# Mutating a nanobody against 7,8-dihydroneopterin aldolase

The target is 7,8-dihydroneopterin aldolase from Oceanospirillales.

Target sequence: MDKVLIEQLEVSTVIGVYEWEKQQPQPLIIDLAMDIDCTAAMQSDDLTDALDYAKVAELVTQYCNKEQFQLLEKLAGELIRLIFTEFSVAAVKIKIRKPQAIENGIAAVECFRTREQMN

Starting nanobody, numbered sequentially like the target: EVKLVESGGGLVQPGGSLRLSCAASGGIFSFHTMGWYRQTPGKQRDLVADILGVGLTNYGDSVKGRFTISRDNTKNTVYLQMNSLKPEDTAVYYCARREPRSRIDEAGRKYYWGQGTQVTVSS

Predicted starting complex, target first:
Amino acid sequence: MDKVLIEQLEVSTVIGVYEWEKQQPQPLIIDLAMDIDCTAAMQSDDLTDALDYAKVAELVTQYCNKEQFQLLEKLAGELIRLIFTEFSVAAVKIKIRKPQAIENGIAAVECFRTREQMN
Amino acid sequence: EVKLVESGGGLVQPGGSLRLSCAASGGIFSFHTMGWYRQTPGKQRDLVADILGVGLTNYGDSVKGRFTISRDNTKNTVYLQMNSLKPEDTAVYYCARREPRSRIDEAGRKYYWGQGTQVTVSS
Repeated sequence: MDKVLIEQLEVSTVIGVYEWEKQQPQPLIIDLAMDIDCTAAMQSDDLTDALDYAKVAELVTQYCNKEQFQLLEKLAGELIRLIFTEFSVAAVKIKIRKPQAIENGIAAVECFRTREQMN
Repeated sequence: EVKLVESGGGLVQPGGSLRLSCAASGGIFSFHTMGWYRQTPGKQRDLVADILGVGLTNYGDSVKGRFTISRDNTKNTVYLQMNSLKPEDTAVYYCARREPRSRIDEAGRKYYWGQGTQVTVSS
């Protein structure tokens, strides 16, 4: 299945279980891969046949700025749900990196769901 | 089958309040974007407010600060709290379920509509 990608989307989100995390947002880095058939856009060169990845990035960023979470897994699930509710993609893979979570590495979650799995 | 049933409309004086309700069925409610639209005779339906499955909300400029949209996923119900009502808020109010954007045609985006409920603001 063809994919549309958004890589290294930087967002600012209040996330974590520690008190200092609840008092301020921290940076997260998000990769998205969305399964969608690109055939129509390849043939037409018409914007109306393509996934509006700019709008995807906008909505993801707005949601991350608005909401507060404890777990990366919860954020991942909510963002997958947001994408499925607003865009006709067949599947979503999301990777969320939390650079400030550990001193000497980058903690991340990577989740994949098809639209059927969300039903 | 998708079914949307509005209630709570009526006659109210300027400055008053009403709360509209929309009971939804036919699918996973918490997954769907829901909204309220309004229409006066001879005009198109205008967005009043919508709420995404994840809770993000949008409002028409003329109702910001006066109207609040909310959802109760346990009751499959969407609400519109309308405060500080004005005569220009008089319209038929429709509950809607908005389908995901088609990659082929945004103009073909599908909505499911309720039958509407009349709100009249008059002294």

All structures and binding effects here are model predictions and may differ from what experiments would show.

## V54W

The V54W variant is predicted to bind the target less tightly than the starting design. In CDR2, V54 rests against the target's helical residues Y63, R81 and L82. Tryptophan cannot be placed with confidence, so its contacts are unknown, but it may be too large for a site that suits valine. The starting sequence remains the working design.

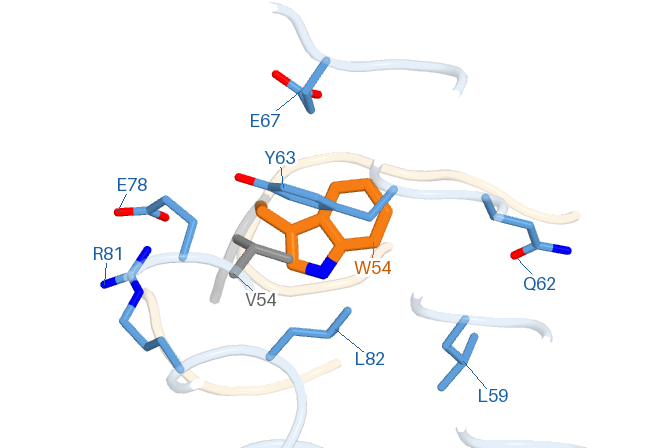
V54W, with the old side chain gray, the new one orange and target residues, including Y63, R81 and L82, blue. In every panel, a dashed line is a polar contact in that particular model; the text counts only contacts that most of the models share.

## R103G

The R103G substitution enhances predicted affinity. In CDR3, R103 lies against target I36 and D37 and hydrogen-bonds to the D37 backbone. Glycine only grazes target L47, T48 and A50, but its neighbour I104 gains backbone-to-backbone hydrogen bonds with L47 and A50. Removing the side chain probably lets the loop settle against this stretch of the target. R103G joins the working design.

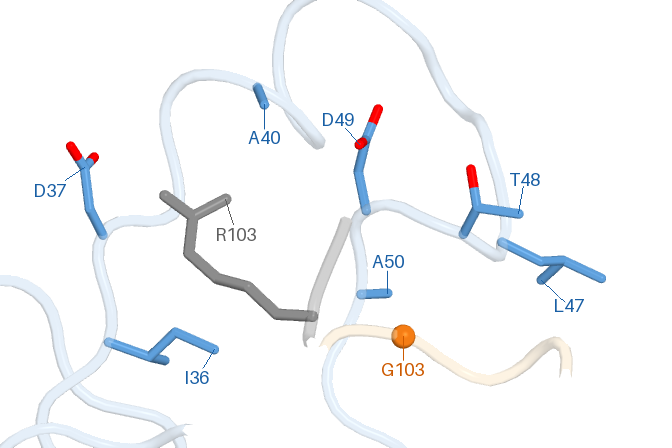
R103G with target I36, D37, L47, T48 and A50.

## F31M

The F31M change seems to help modelled binding. In CDR1, F31 touches target M118 and N119, and its backbone hydrogen-bonds to target T85. Methionine gives up that bond and nestles against target R81, T85 and M118. Its flexible, unbranched chain may follow this surface better than a rigid ring does. F31M is carried forward.

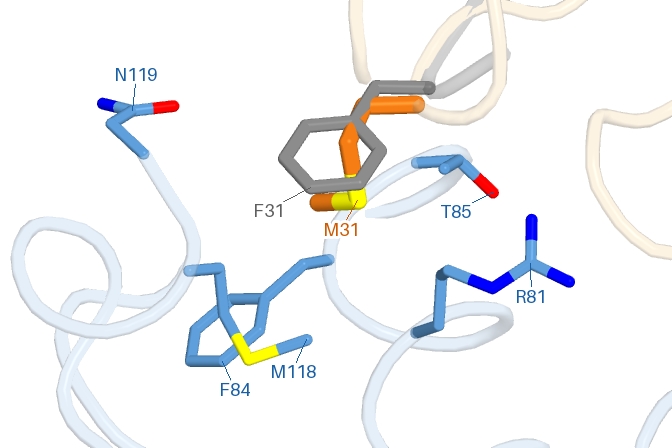
F31M with target R81, T85, M118 and N119.

## R109H

R109H may leave the binder about as potent at binding as the working design, according to the prediction. At this stage, arginine and histidine alike make only glancing contact with target E86 from CDR3, so there appears to be little to lose. Binder R101 gains contact with target K55 without evident benefit. R109 stays.

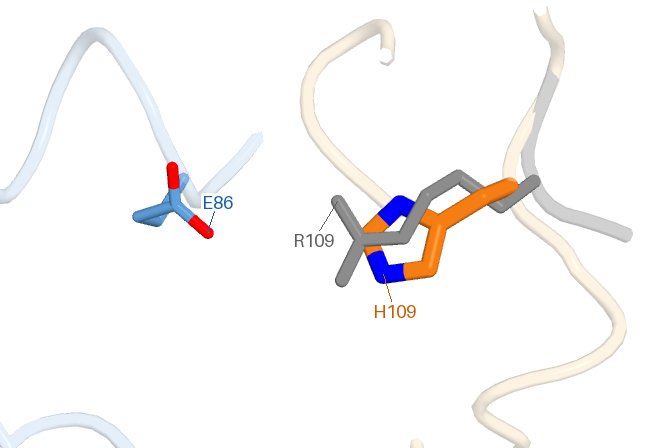
R109H beside target E86.

## T33H

The T33H variant is expected to bind less tightly than the working design. The hydroxyl of T33, in CDR1, hydrogen-bonds to target E86, whereas histidine only brushes T85 and E86. The larger ring probably cannot reproduce the geometry of that bond. Binder R101 also loses its salt bridge to target D52 and approaches the similarly charged target K55. The mutation is dropped.

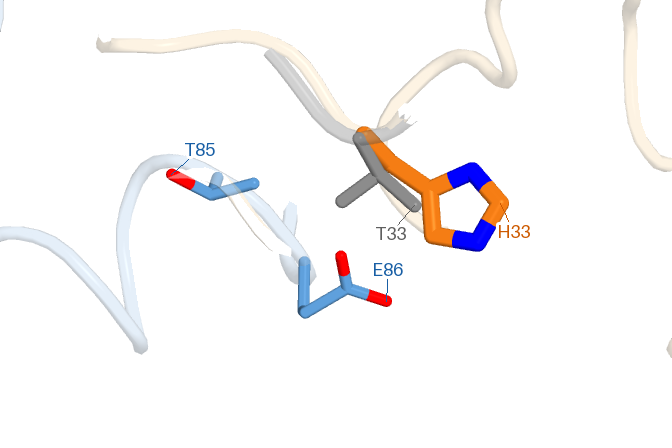
T33H with target T85 and E86.

## I28V

The I28V substitution is neutral with respect to predicted affinity. Both side chains at this CDR1 position lean on target N119, the last residue of the chain, which suggests that isoleucine's extra carbon adds little. The working design keeps I28.

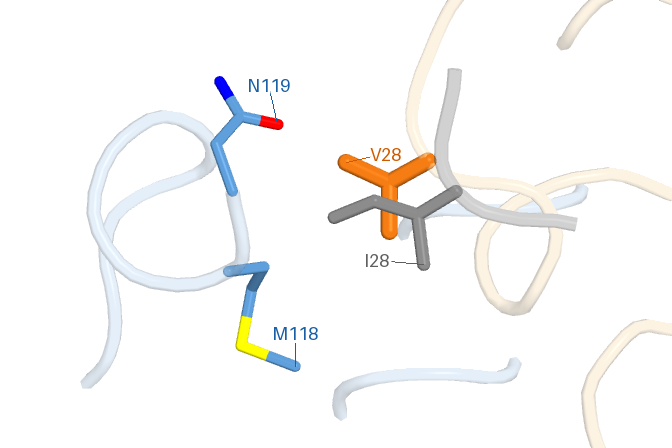
I28V near target M118 and N119.

## T33S

The T33S change appears to improve computed binding. Serine keeps the hydroxyl and its hydrogen bond to target E86 while shedding threonine's methyl group. The contacts do not explain the gain, though a cramped site would fit both this result and that of histidine. T33S enters the working design.

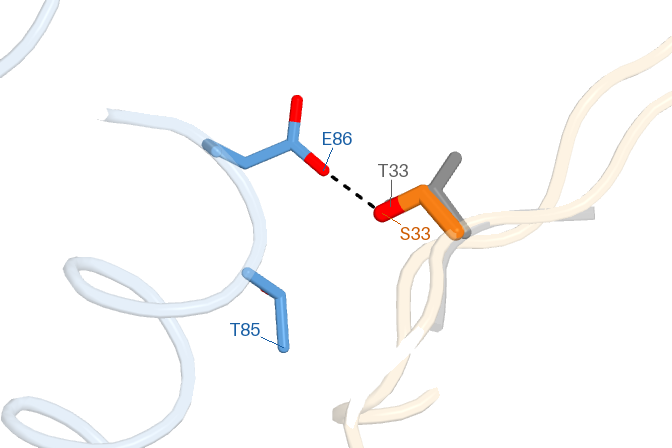
T33S with target T85 and E86.

## G108L

G108L is predicted to render the binder more potent at binding than the working design. Glycine at this CDR3 position has no lasting contact with the target, while leucine reaches target T48.

Nearby, the backbone bond to target A50 passes from binder I104 to G103, binder R109 gains a hydrogen bond to the target E86 backbone, and binder R101 loses contact with target F87. The benefit may come from the added nonpolar packing, the adjusted loop or both. G108L is kept.

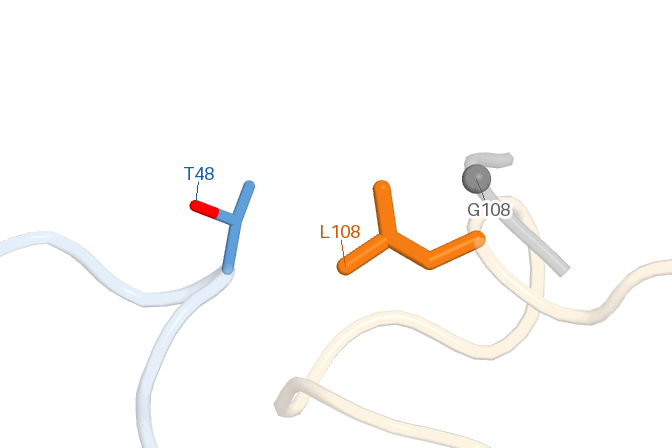
G108L beside target T48.

## E99L

The E99L variant should, by prediction, bind about as well as the working design. Glutamate and leucine both scarcely reach target T85, so the charge of this CDR3 residue seems to matter little. A new hydrogen bond from binder S33 to target T85 brings no clear advantage, and E99 remains.

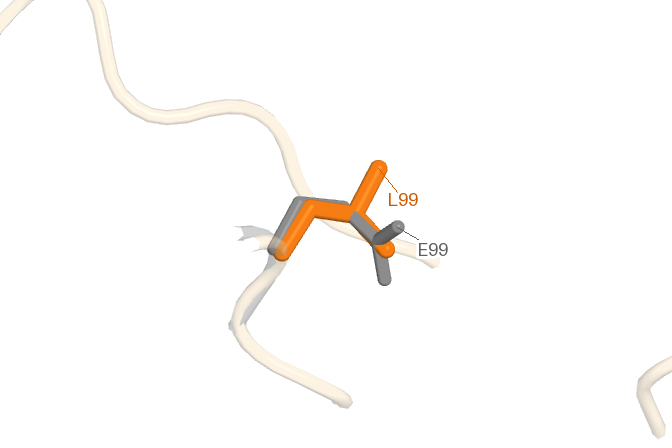
E99L, with no target residue close enough to be drawn.

## S33H

The S33H substitution sharply reduces predicted affinity. As when it replaces threonine, histidine forfeits the hydrogen bond to target E86 and merely skims T85 and E86. The backbone bond between binder G103 and target A50 also disappears. Both histidine variants point to a need for a small hydroxyl side chain here, and S33 is retained.

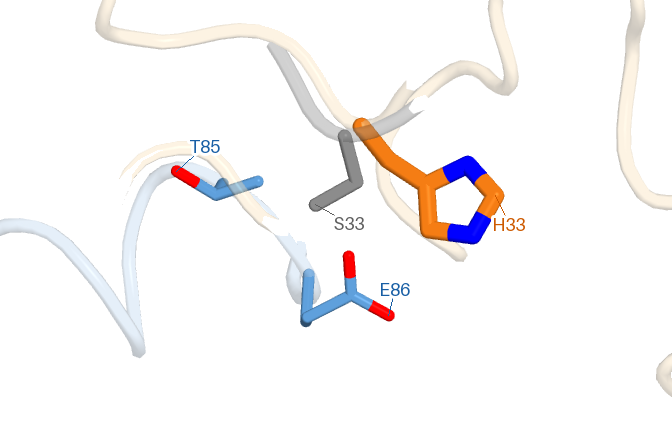
S33H with target T85 and E86.

## G53W

The G53W change seems to hurt modelled binding. In CDR2, G53 hydrogen-bonds through its backbone to target R81. Tryptophan trades that bond for packing against target R81 and T85. CDR1 is disturbed too: S30 loses its own backbone bond to R81, and F29 replaces I28 against target N119. The added bulk probably prevents the close approach these backbone bonds require. G53 stays.

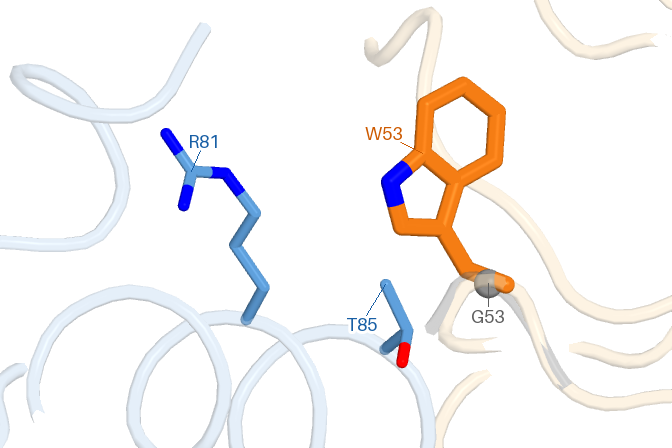
G53W with target R81 and T85.

## G103W

G103W is expected to make the binder far less potent at binding than the working design. Tryptophan contacts target I36, D49, A50 and S88 and hydrogen-bonds to the S88 backbone. However, glycine's backbone bond to target A50 is gone, and binder I104 loses both its backbone bond and its packing with target L47.

As with arginine, a large side chain seems to make its own contacts at the expense of the loop's backbone pairing. The working design keeps G103.

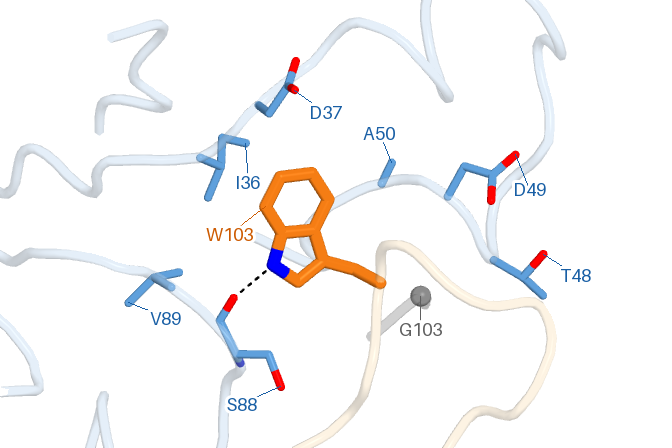
G103W with target I36, D49, A50 and S88.

## R109N

The R109N variant is predicted to bind about as tightly as the working design. By now R109 forms a salt bridge with target E86 and a hydrogen bond to its backbone, while asparagine makes no persistent contact. Binder R101 also loses its salt bridge to target D52, and binder G103 its bond to target A50.

A new hydrogen bond from R101 to the target E86 backbone may compensate, but the contacts do not fully explain the tolerance. R109N is not adopted.

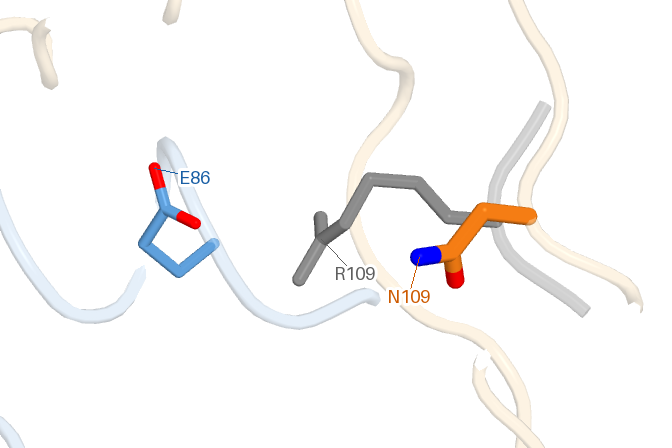
R109N beside target E86.

## P100Q

The P100Q substitution greatly lowers computed affinity. In CDR3, P100 sits against target T85, F87 and S88. Glutamine keeps those contacts and adds target E86, yet the salt bridges from binder R98 to E86 and from binder R101 to target D52 break. Proline restricts the backbone, so it may hold the loop in a shape that positions its neighbours. P100 is retained.

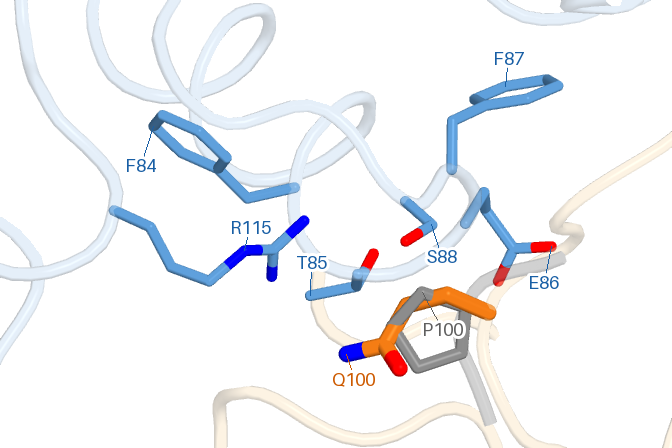
P100Q with target T85, E86, F87 and S88.

## M31I

The M31I change appears to hurt predicted binding badly. In the working design, M31 fits against target R81 and M118, whereas isoleucine hardly touches target T85 and M118. Both residues are hydrophobic and similar in volume, but isoleucine is shorter and branches near the backbone. Together with the phenylalanine result, this suggests that reach and flexibility matter here. M31 stays.

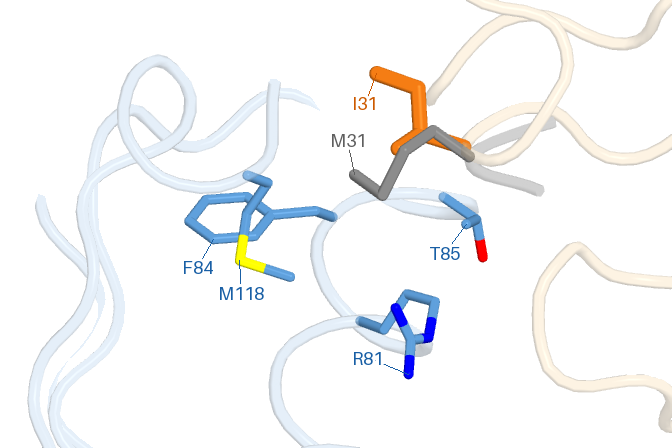
M31I with target R81, T85 and M118.

## S102T

S102T may leave the binder's predicted binding potency level with that of the working design. In CDR3, serine lightly touches target T48 and S88, while threonine rests on target D49. Either small hydroxyl side chain seems acceptable, and the mutation is not carried forward.

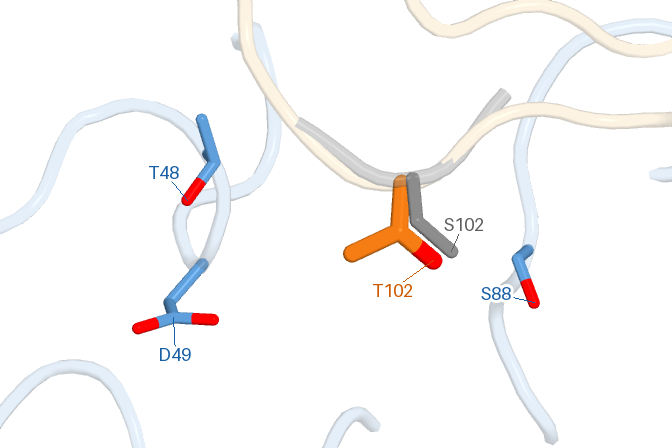
S102T with target T48, D49 and S88.

## L56D

The L56D variant is expected to bind far less tightly than the working design. In CDR2, L56 lies against target Y63 and K66. Aspartate loses that packing and brings a negative charge close to target E67, while binder L52 loses contact with target E86. Lost hydrophobic contact and charge repulsion probably both contribute. L56 is kept.

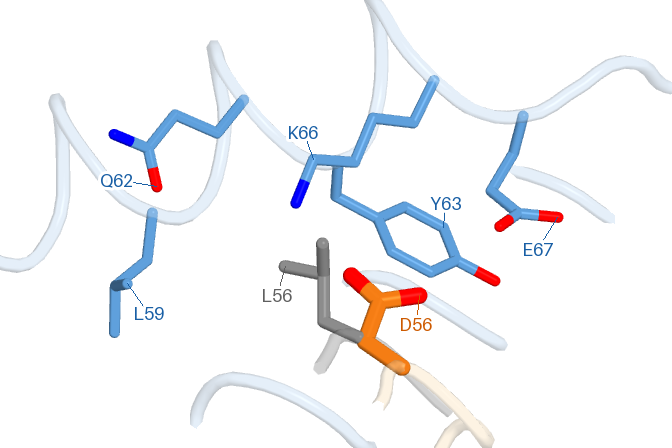
L56D with target Y63, K66 and E67.

## The final design

The best design overall carries F31M, T33S, R103G and G108L. It is predicted to bind far better than the start, and its interface is modelled with moderate confidence.

Final sequence: EVKLVESGGGLVQPGGSLRLSCAASGGIFSMHSMGWYRQTPGKQRDLVADILGVGLTNYGDSVKGRFTISRDNTKNTVYLQMNSLKPEDTAVYYCARREPRSGIDEALRKYYWGQGTQVTVSS

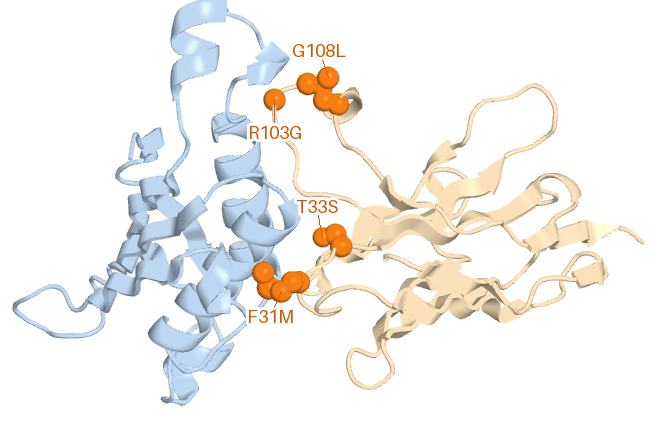
The final complex, with the target pale blue, the binder pale orange and the side chains that differ from the start as orange spheres.

## What this target wants from a binder

Along the target's helices, the predictions favor nonpolar side chains of the right shape: a flexible methionine at binder position 31 against target R81 and M118, a compact valine at 54 against target Y63, R81 and L82, and leucine at 56 against target Y63 and K66. Target E86 is best met by a small hydroxyl at binder position 33, preferably serine, alongside the salt bridge from binder R98.

Where the binder's backbone makes the contact, the predictions favor glycine, at 53 beside target R81 and at 103, where G103 and I104 pair with target A50 and L47. CDR3 also does best with proline at 100 and with leucine at 108 reaching target T48. Binder positions 28, 99, 102 and 109 tolerate the replacements tried, without gain.

The changes to avoid, on these predictions, are tryptophan at binder positions 53, 54 or 103, histidine at 33, isoleucine at 31, glutamine at 100 and a negative charge at 56. Extra side-chain contact tends to be a poor trade when it displaces the backbone hydrogen bonds around it.